# Fitting a minibinder to a Bacteroidales amidase

The surface this binder covers is a patchwork of loops, a short stretch of strand and nearby helices, mixing greasy side chains with charged ones. It belongs to a permuted papain-like amidase of the YaeF/Yiix C92 family, from Bacteroidales.

Target sequence: MTAKTLLFAAALCAAAFSSCATHRTPGDGALRTGDLVFVGIPSDYSLGDGSMAGAIGEATGGGDSLNIIHVAILEVAGDSTWIIDATIKRNVDRHPLDTFIRDFTLKDGSLPTFIIKRLKDPAGAEKFVENAKSHLGEPYDAAFLPDNGALYCSELVRDSYVAEDGSHLFAQAPMNFKDADGQMPLYWQQLFDLLGMPVPQGVEGTNPRAMCGESILETVRTGF

The starting design is a 90-residue minibinder: SEEERLKRRIERIADVLFSMMRERAEPEDAEKVAELQEKMKKAIEDDDRKAFDEVAIELLDIFQPDSDITILFGFLKYLFPRYLKVRRRR

Predicted complex (target, then binder):
């Protein structure tokens, strides 16, 4: 037992050190104000067949091993790292990084994959974070509609990352709730019936997976 | 009226949510969930947004990451402020 454990751990460390030697180029991945944190869960993580994560994965064409379910904004203030994001639990809120990590800890106690990305042209990052702060306290937009006095996760990011000329840095596209066969899942129909609103199929919007893949972003690191 | 429609919808969603929480709660959480459900009912009856929000956080801490429960809370948190705004104009 002990010898097998040490040999296995040593083998992993040796492989990691070999990879680390090739990864010890400049750029240590230090967090900066205006960085974005994307939250990914494994595509095979079970939240139940009728879950929102499962329905999102079907609608966004998730053939990847990782479902990107959320995006948050980082602020570095002195020695502290803060998150500004829109969640159902906290609305638009600013909270310590530790609170964010705890909130996204999976049911089995494991952490999701956190992917930290940065604008390739980071000019204006401080202003974008200040724009996000102007939304603090706004309710989460569970209806996924624009201009309704509420914001969902990627909507907060898009509405905050606005250039001086008023143009948005991140794109919109018609939202898609339909599955691969072009059918509206019963899950979404039943949920929006409860809300008393139609499923916002085809309404211009954002989602964290599409945002994560935008070419204006580069990966800073994975994990904290 | 719009006020009455919003209140009925909030109550319907709350009923679905409470049933789901009772069904899905782990045995060790059942008593705490029942206590928090009663506090939530009272917050809705009293139009007390602050109490509603505080209880919602406690319940979400128990059930996270249950997506069904989370989105139903999202609907309540979307509708409740809108109901309160309509009610204030009365």
């Amino acid at each position: 037992m002990t010898a097998k454990t040490l040999l296995f751990a040593a083998a992993l460390c040796a492989a990691a050190f070999s990879s680390c030697a090739t990864h010890r180029t400049p750029g240590d991945g230090a967090l900066r104000t205006g960085d974005l944190v994307f939250v990914g869960i494994p595509s095979d993580y079970s939240l139940g067949d009728g879950s929102m994560a499962g329905a999102i994965g079907e609608a966004t064409g998730g053939g990847d091993s990782l479902n990107i379910i959320h995006v948050a904004i980082l602020e570095v203030a002195g020695d502290s790292t803060w998150i500004i994001d829109a969640t159902i639990k906290r609305n638009v809120d600013r909270h310590p990084l530790d609170t964010f990590i705890r909130d996204f800890t999976l049911k089995d106690g494991s952490l999701p994959t956190f992917i930290i990305k940065r604008l390739k042209d980071p000019a204006g990052a401080e202003k974008f974070v200040e724009n996000a702060k102007s939304h603090l306290g706004e309710p989460y937009d569970a209806a996924f509609l624009p201009d309704n006095g509420a914001l969902y996760c990627s909507e907060l990011v898009r509405d905050s990352y606005v250039a001086e000329d008023g143009s948005h840095l991140f794109a919109q596209a018609p939202m898609n709730f339909k599955d691969a066969d072009g059918q509206m899942p019963l899950y979404w129909q039943q949920l929006f019936d409860l809300l008393g609103m139609p499923v916002p199929q085809g309404v211009e919007g954002t989602n964290p997976r599409a945002m994560c893949g935008e070419s204006i972003l580069e990966t800073v690191r994975t994990g904290f | 009226s719009e006020e009455e429609r919003l209140k009925r919808r909030i109550e319907r969603i709350a009923d679905v949510l409470f049933s789901m929480m009772r069904e899905r709660a782990e045995p060790e959480d059942a008593e705490k969930v029942a206590e928090l459900q009663e506090k939530m009912k009272k917050a809705i009856e009293d139009d007390d947004r602050k109490a509603f929000d505080e209880v919602a956080i406690e319940l979400l801490d128990i059930f996270q990451p249950d997506s069904d429960i989370t989105i139903l809370f999202g609907f309540l948190k979307y509708l409740f402020p809108r109901y309160l705004k309509v009610r204030r104009r009365r």

All structures and binding outcomes here come from computer prediction, and none has been measured in an assay. Each round edits the parent sequence, meaning the best design so far, and is judged against it. Edited positions always belong to the binder.

## The target-facing side of helix 4

Round 1. What happens with D to E at position 68 and F to V at position 75, both in helix 4?

Prediction: The modelled interaction gets stronger, and both edits enter the parent sequence. Position 68 gives up its hydrogen bond to target Y187. F75 lay against target A142, L191 and L195, while the smaller V75 meets L194 and L195. The binder shifts, so that its R49 reaches target G137 and P139 and its D53 hydrogen-bonds to target N91. This new seating may outweigh the losses, though neither edit can be credited alone.

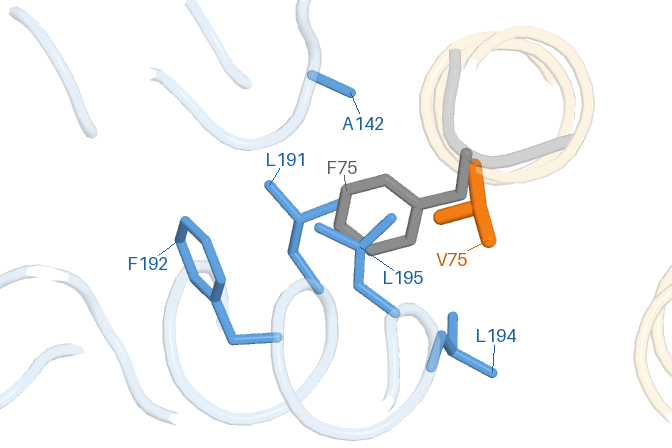
F to V at position 75 near target A142, L191, L194 and L195, with the old side chain gray, the new one orange and target residues blue. Dashes in these pictures mark polar contacts in a single prediction; the text counts only contacts that most of the models share.

Round 2. Staying in helix 4, what follows from S to E at position 67 and I to S at position 71?

Prediction: Predicted binding is essentially unchanged, and the parent sequence stays. S67 rested on target S51, whereas E67 only grazes M52 and A53. S71 keeps the isoleucine's contact with target Y187 and adds a hydrogen bond, which may offset the smaller greasy surface.

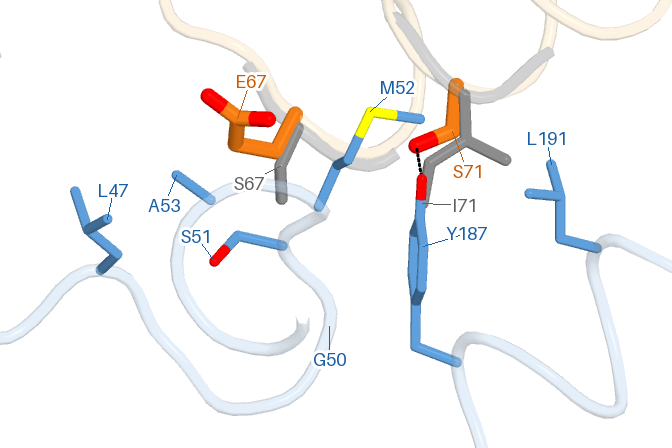
S to E at position 67 and I to S at position 71, near target S51, M52, A53 and Y187.

## Helix 3 and its neighbours

Round 3. How does D to N at position 53, in helix 3, fare alongside S to E at position 67?

Prediction: Predicted binding is reduced, so the pair is dropped. E67 stays on target S51 and gains a hydrogen bond to the M52 backbone. However, N53 loses the bond to target N91, and binder R49 loses its bond to target G137. A neutral amide may be a poorer acceptor here than the charged carboxylate.

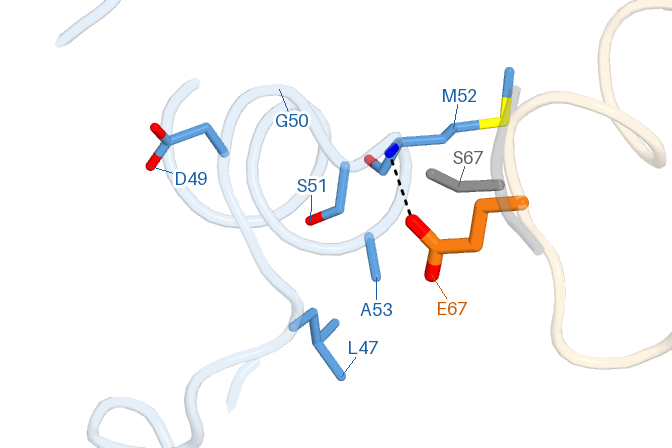
S to E at position 67, near target S51 and M52.

Round 4. What if D to N at position 53 comes with L to N at position 79, in helix 4?

Prediction: The modelled interaction gets much weaker, and both edits are discarded. The bond to target N91 goes again, while position 79 only brushes target L195 with either side chain. Binder R49 releases target G137 and P139, and binder R9 loses its bond to the target's L194 backbone. The damage therefore spreads well beyond the edited sites.

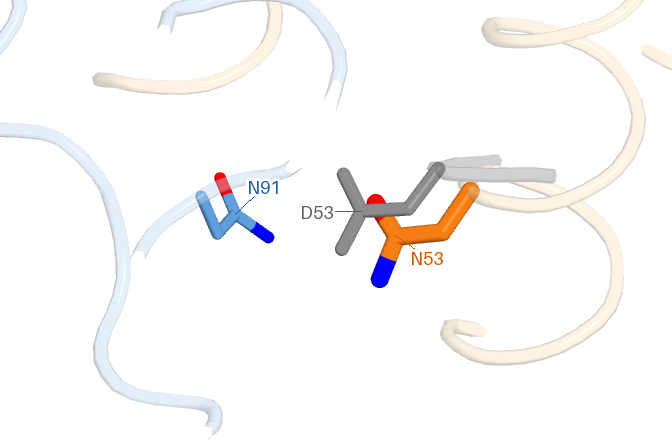
D to N at position 53, beside target N91.

Round 5. What comes of Q to H at position 64, in the loop after helix 3, with S to E at position 67?

Prediction: There is no clear change in predicted binding, and neither edit is taken up. Q64 hydrogen-bonded to target K89, and H64 bonds to the T105 backbone instead. E67 only skims target S51, M52 and N148. One polar contact for another looks like an even trade.

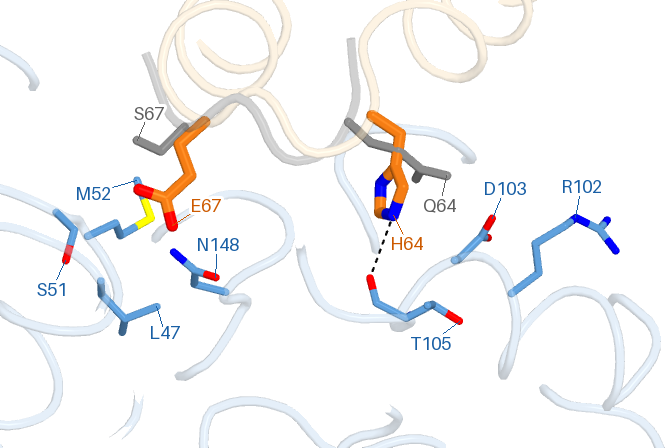
Q to H at position 64 and S to E at position 67, near target T105, S51 and M52.

Round 6. Around the end of helix 3, what do I to F at position 57, D to R at position 61 and P to L at position 65 do?

Prediction: Predicted binding falls sharply, and the parent sequence stands. F57 extends its packing from target K89 to R90, and L65 meets target K107 as the proline did. D61, though, formed a salt bridge with target K89, and R61 hardly reaches it. Putting a positive charge by that lysine is a plausible culprit. Binder D53 and K77 also lose hydrogen bonds.

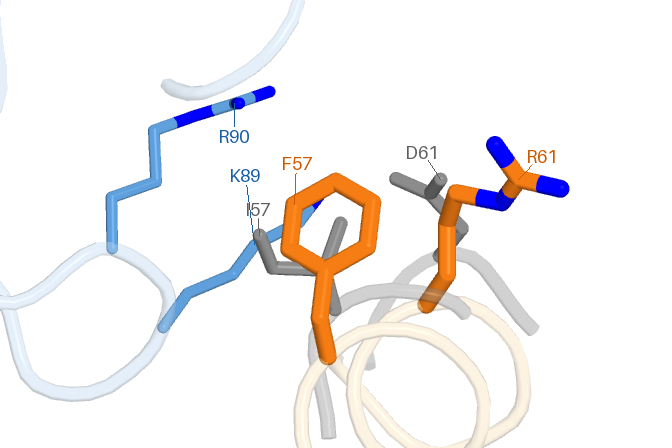
I to F at position 57 and D to R at position 61, beside target K89 and R90.

## Helix 1, helix 4 and the loop before it

Round 7. What results from R to Q at position 9, in helix 1, with S to G at position 67 and K to F at position 77, in helix 4?

Prediction: The modelled interaction is far weaker, so the edits are left behind. Q9 keeps the bond to the target's L194 backbone and adds one to L195, while G67 leaves target S51. F77 still lies on target I88 but cannot donate the lysine's hydrogen bonds to the I88 and K89 backbone. The binder moves, and its R49 and D53 lose their partners.

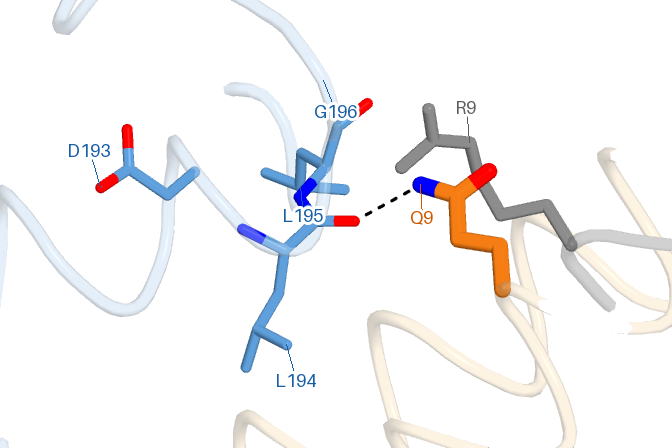
R to Q at position 9, near target D193, L194, L195 and G196.

Round 8. How does helix 4 take G to P at position 74, K to Y at position 77 and L to Y at position 79?

Prediction: Predicted binding is greatly reduced, and nothing is kept. P74 settles against target I88, and Y79 gains packing and a backbone hydrogen bond at target L195. Y77 abandons target I88 and K89 for N91, and binder D53 loses N91 as the pose changes. Both the missing lysine and a proline straining the helix could contribute.

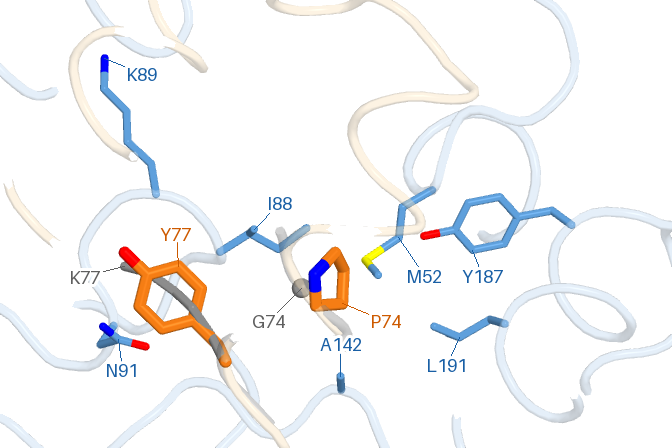
K to Y at position 77 and G to P at position 74, near target I88, K89 and N91.

Round 9. What about R to H at position 9, I to N at position 71 and Y to F at position 78?

Prediction: The modelled interaction holds about level, and the parent sequence is retained. H9 preserves the bond to the target's L194 backbone, and N71, like serine earlier, hydrogen-bonds to target Y187. F78 still covers target A143 and L195, losing M197. Each replacement keeps much of its predecessor's role, which may explain the tolerance.

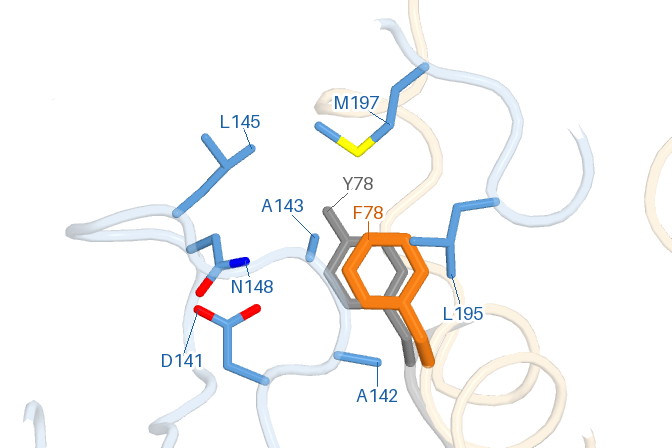
Y to F at position 78, near target A143, L195 and M197.

Round 10. What is the effect of P to G at position 65, in the loop, with S to E at position 67?

Prediction: Predicted binding is improved, and both edits are carried forward. G65 loses most of the proline's contact with target K107, while E67 stays on target S51. Binder Q64 gains contacts with target R102 and D103, and binder L60 with target I88. A more flexible loop may let these neighbours settle, although the glycine is never tested alone.

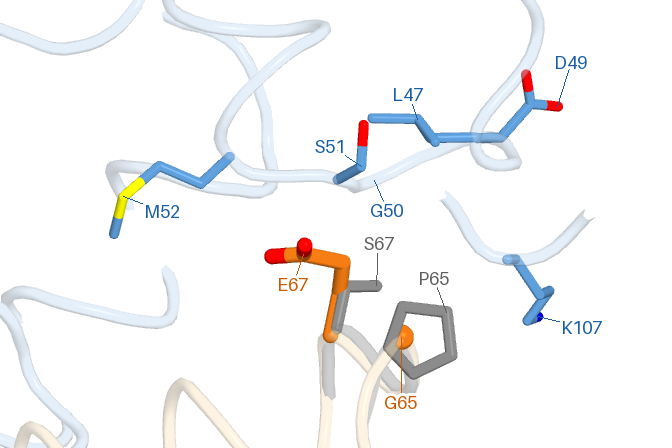
P to G at position 65 and S to E at position 67, near target K107 and S51.

## Across from the target's I88 to N91 stretch

Round 11. In helix 3, what follows from D to N at position 53 and I to M at position 57?

Prediction: The modelled interaction weakens, and the pair is set aside. M57 leans on target K89 as isoleucine did, but N53 has no lasting partner. Binder R49 again loses target G137 and P139, suggesting that the D53 bond to target N91 helps position this part of the helix.

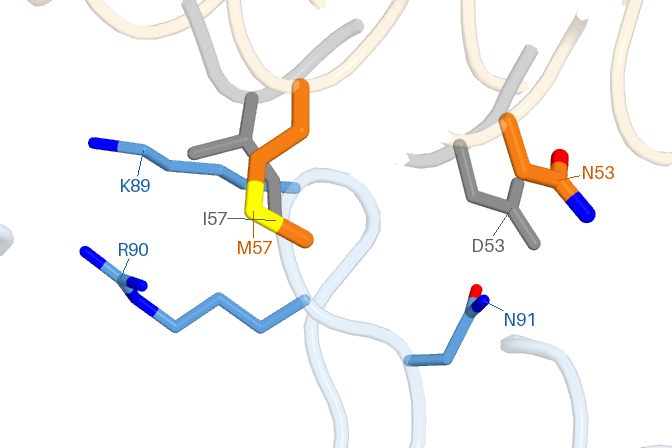
D to N at position 53 and I to M at position 57, beside target K89, R90 and N91.

Round 12. How do L to F at position 60, in helix 3, and K to E at position 77 fare?

Prediction: Predicted binding drops steeply, so the parent sequence remains. F60 keeps the leucine's contacts with target I88 and K89. E77 cannot donate to their backbone carbonyls and bonds to target N91 instead, while binder D53 loses that partner. The two carboxylates may be competing for it.

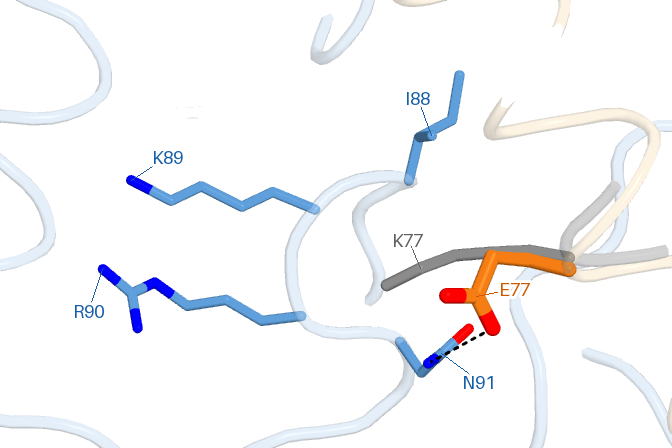
K to E at position 77, near target I88, K89 and N91.

Round 13. What happens with D to P at position 15, in helix 1, Q to H at position 64 and R to M at position 82, in helix 4?

Prediction: The modelled interaction strengthens, and all three edits join the parent sequence. Position 15 has no stable target contact either way, and M82 only brushes target N148 to A150. H64 keeps target D103 and T105 but makes fewer hydrogen bonds, and binder K77 loses its bond to target K89. Binder R9 and L72 gain packing along target L194 to G196, which may help, but the edited residues' own contacts do not explain the gain.

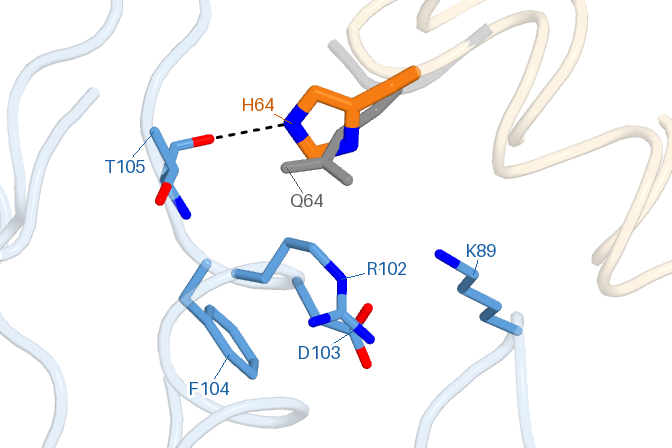
Q to H at position 64, near target R102, D103 and T105.

Round 14. What do I to M at position 57 and K to P at position 85, late in helix 4, bring?

Prediction: Predicted binding is reduced, and neither edit survives. M57 matches the isoleucine's contacts with target K89 and R90, while P85 loses only a faint touch on target G149. Binder R9 and L72 lose their hold on target L194, and binder R49 its bond to target G137. Proline may disturb the helix, but the cause is uncertain.

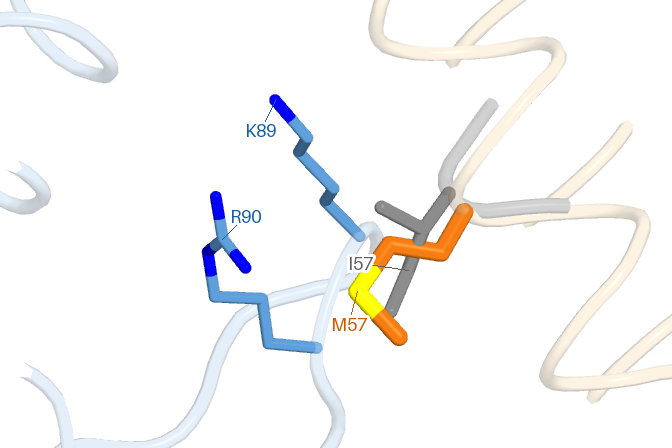
I to M at position 57, beside target K89 and R90.

## The helix end around target L194

Round 15. What comes of R to E at position 12, in helix 1, with L to N at position 79?

Prediction: Predicted binding stays about the same, and the parent sequence is kept. Position 12 has no lasting target contact before or after, and position 79 remains marginal beside target L195. Binder R9 loses its bonds to target D193 and L194 at no evident cost. This suggests that N79 alone does not explain round 4.

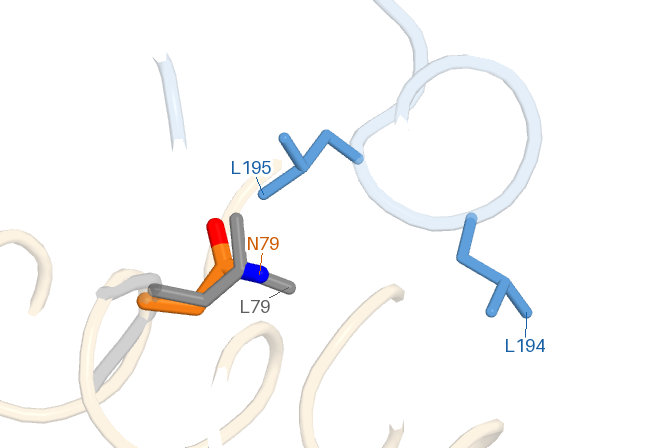
L to N at position 79, near target L194 and L195.

Round 16. How does the design respond to R to F at position 9 and D to Q at position 53?

Prediction: The modelled interaction becomes much weaker, and both edits are rejected. R9 bonded to the backbone of target D193 and L194, whereas F9, with no side-chain donor, loses contact entirely. Q53 trades target N91 for the K89 backbone, and binder R49 again lets go of target G137 and P139. Two separate patches suffer, so the blame cannot be divided.

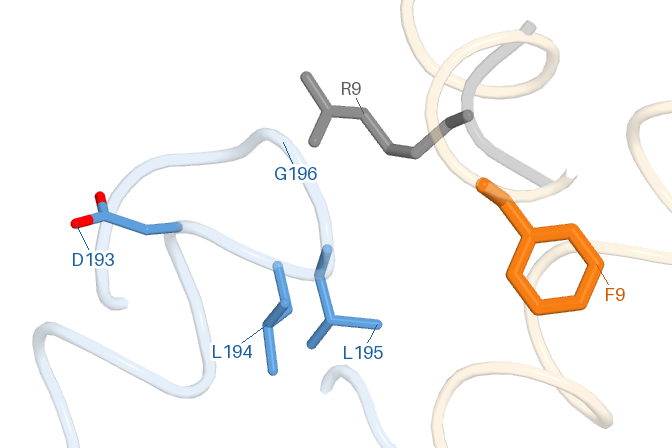
R to F at position 9, near target D193, L194, L195 and G196.

## What this target wants from a binder

The best design comes from round 13 and combines the edits of rounds 1, 10 and 13. Its predicted binding is far better than the start's, with a confidently modelled interface.

Final sequence: SEEERLKRRIERIAPVLFSMMRERAEPEDAEKVAELQEKMKKAIEDDDRKAFDEVAIELLDIFHGDEEITILFGVLKYLFPMYLKVRRRR

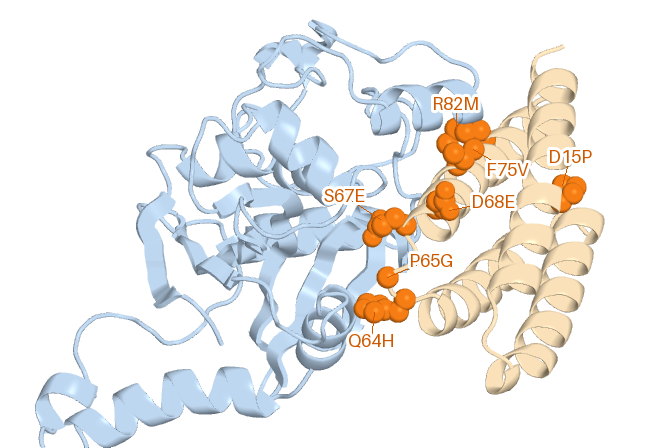
The final complex, with the target pale blue, the binder pale orange and side chains that differ from the start as orange spheres.

The predictions favor greasy side chains against the target's nonpolar spots: binder I13, L72 and V75 on target L194 and L195, and an aromatic ring at position 78 over target A143 and L195. Along helix 3, they favor binder I57 and L60 against target K89, D61 for its salt bridge to that lysine, D53 for target N91, and R49 for target G137 and P139. Binder K77 belongs beside target I88, and glycine suits position 65 when paired with E67.

There is some latitude. Position 9 accepts arginine or histidine, both able to donate to the target backbone. Position 64 takes glutamine or histidine, and position 71 tolerates serine or asparagine beside target Y187.

The predictions argue against replacing binder D53 or K77, reversing the charge at position 61, and putting proline at position 74 or 85. Every design with such an edit has weaker modelled binding, although each also carries other edits.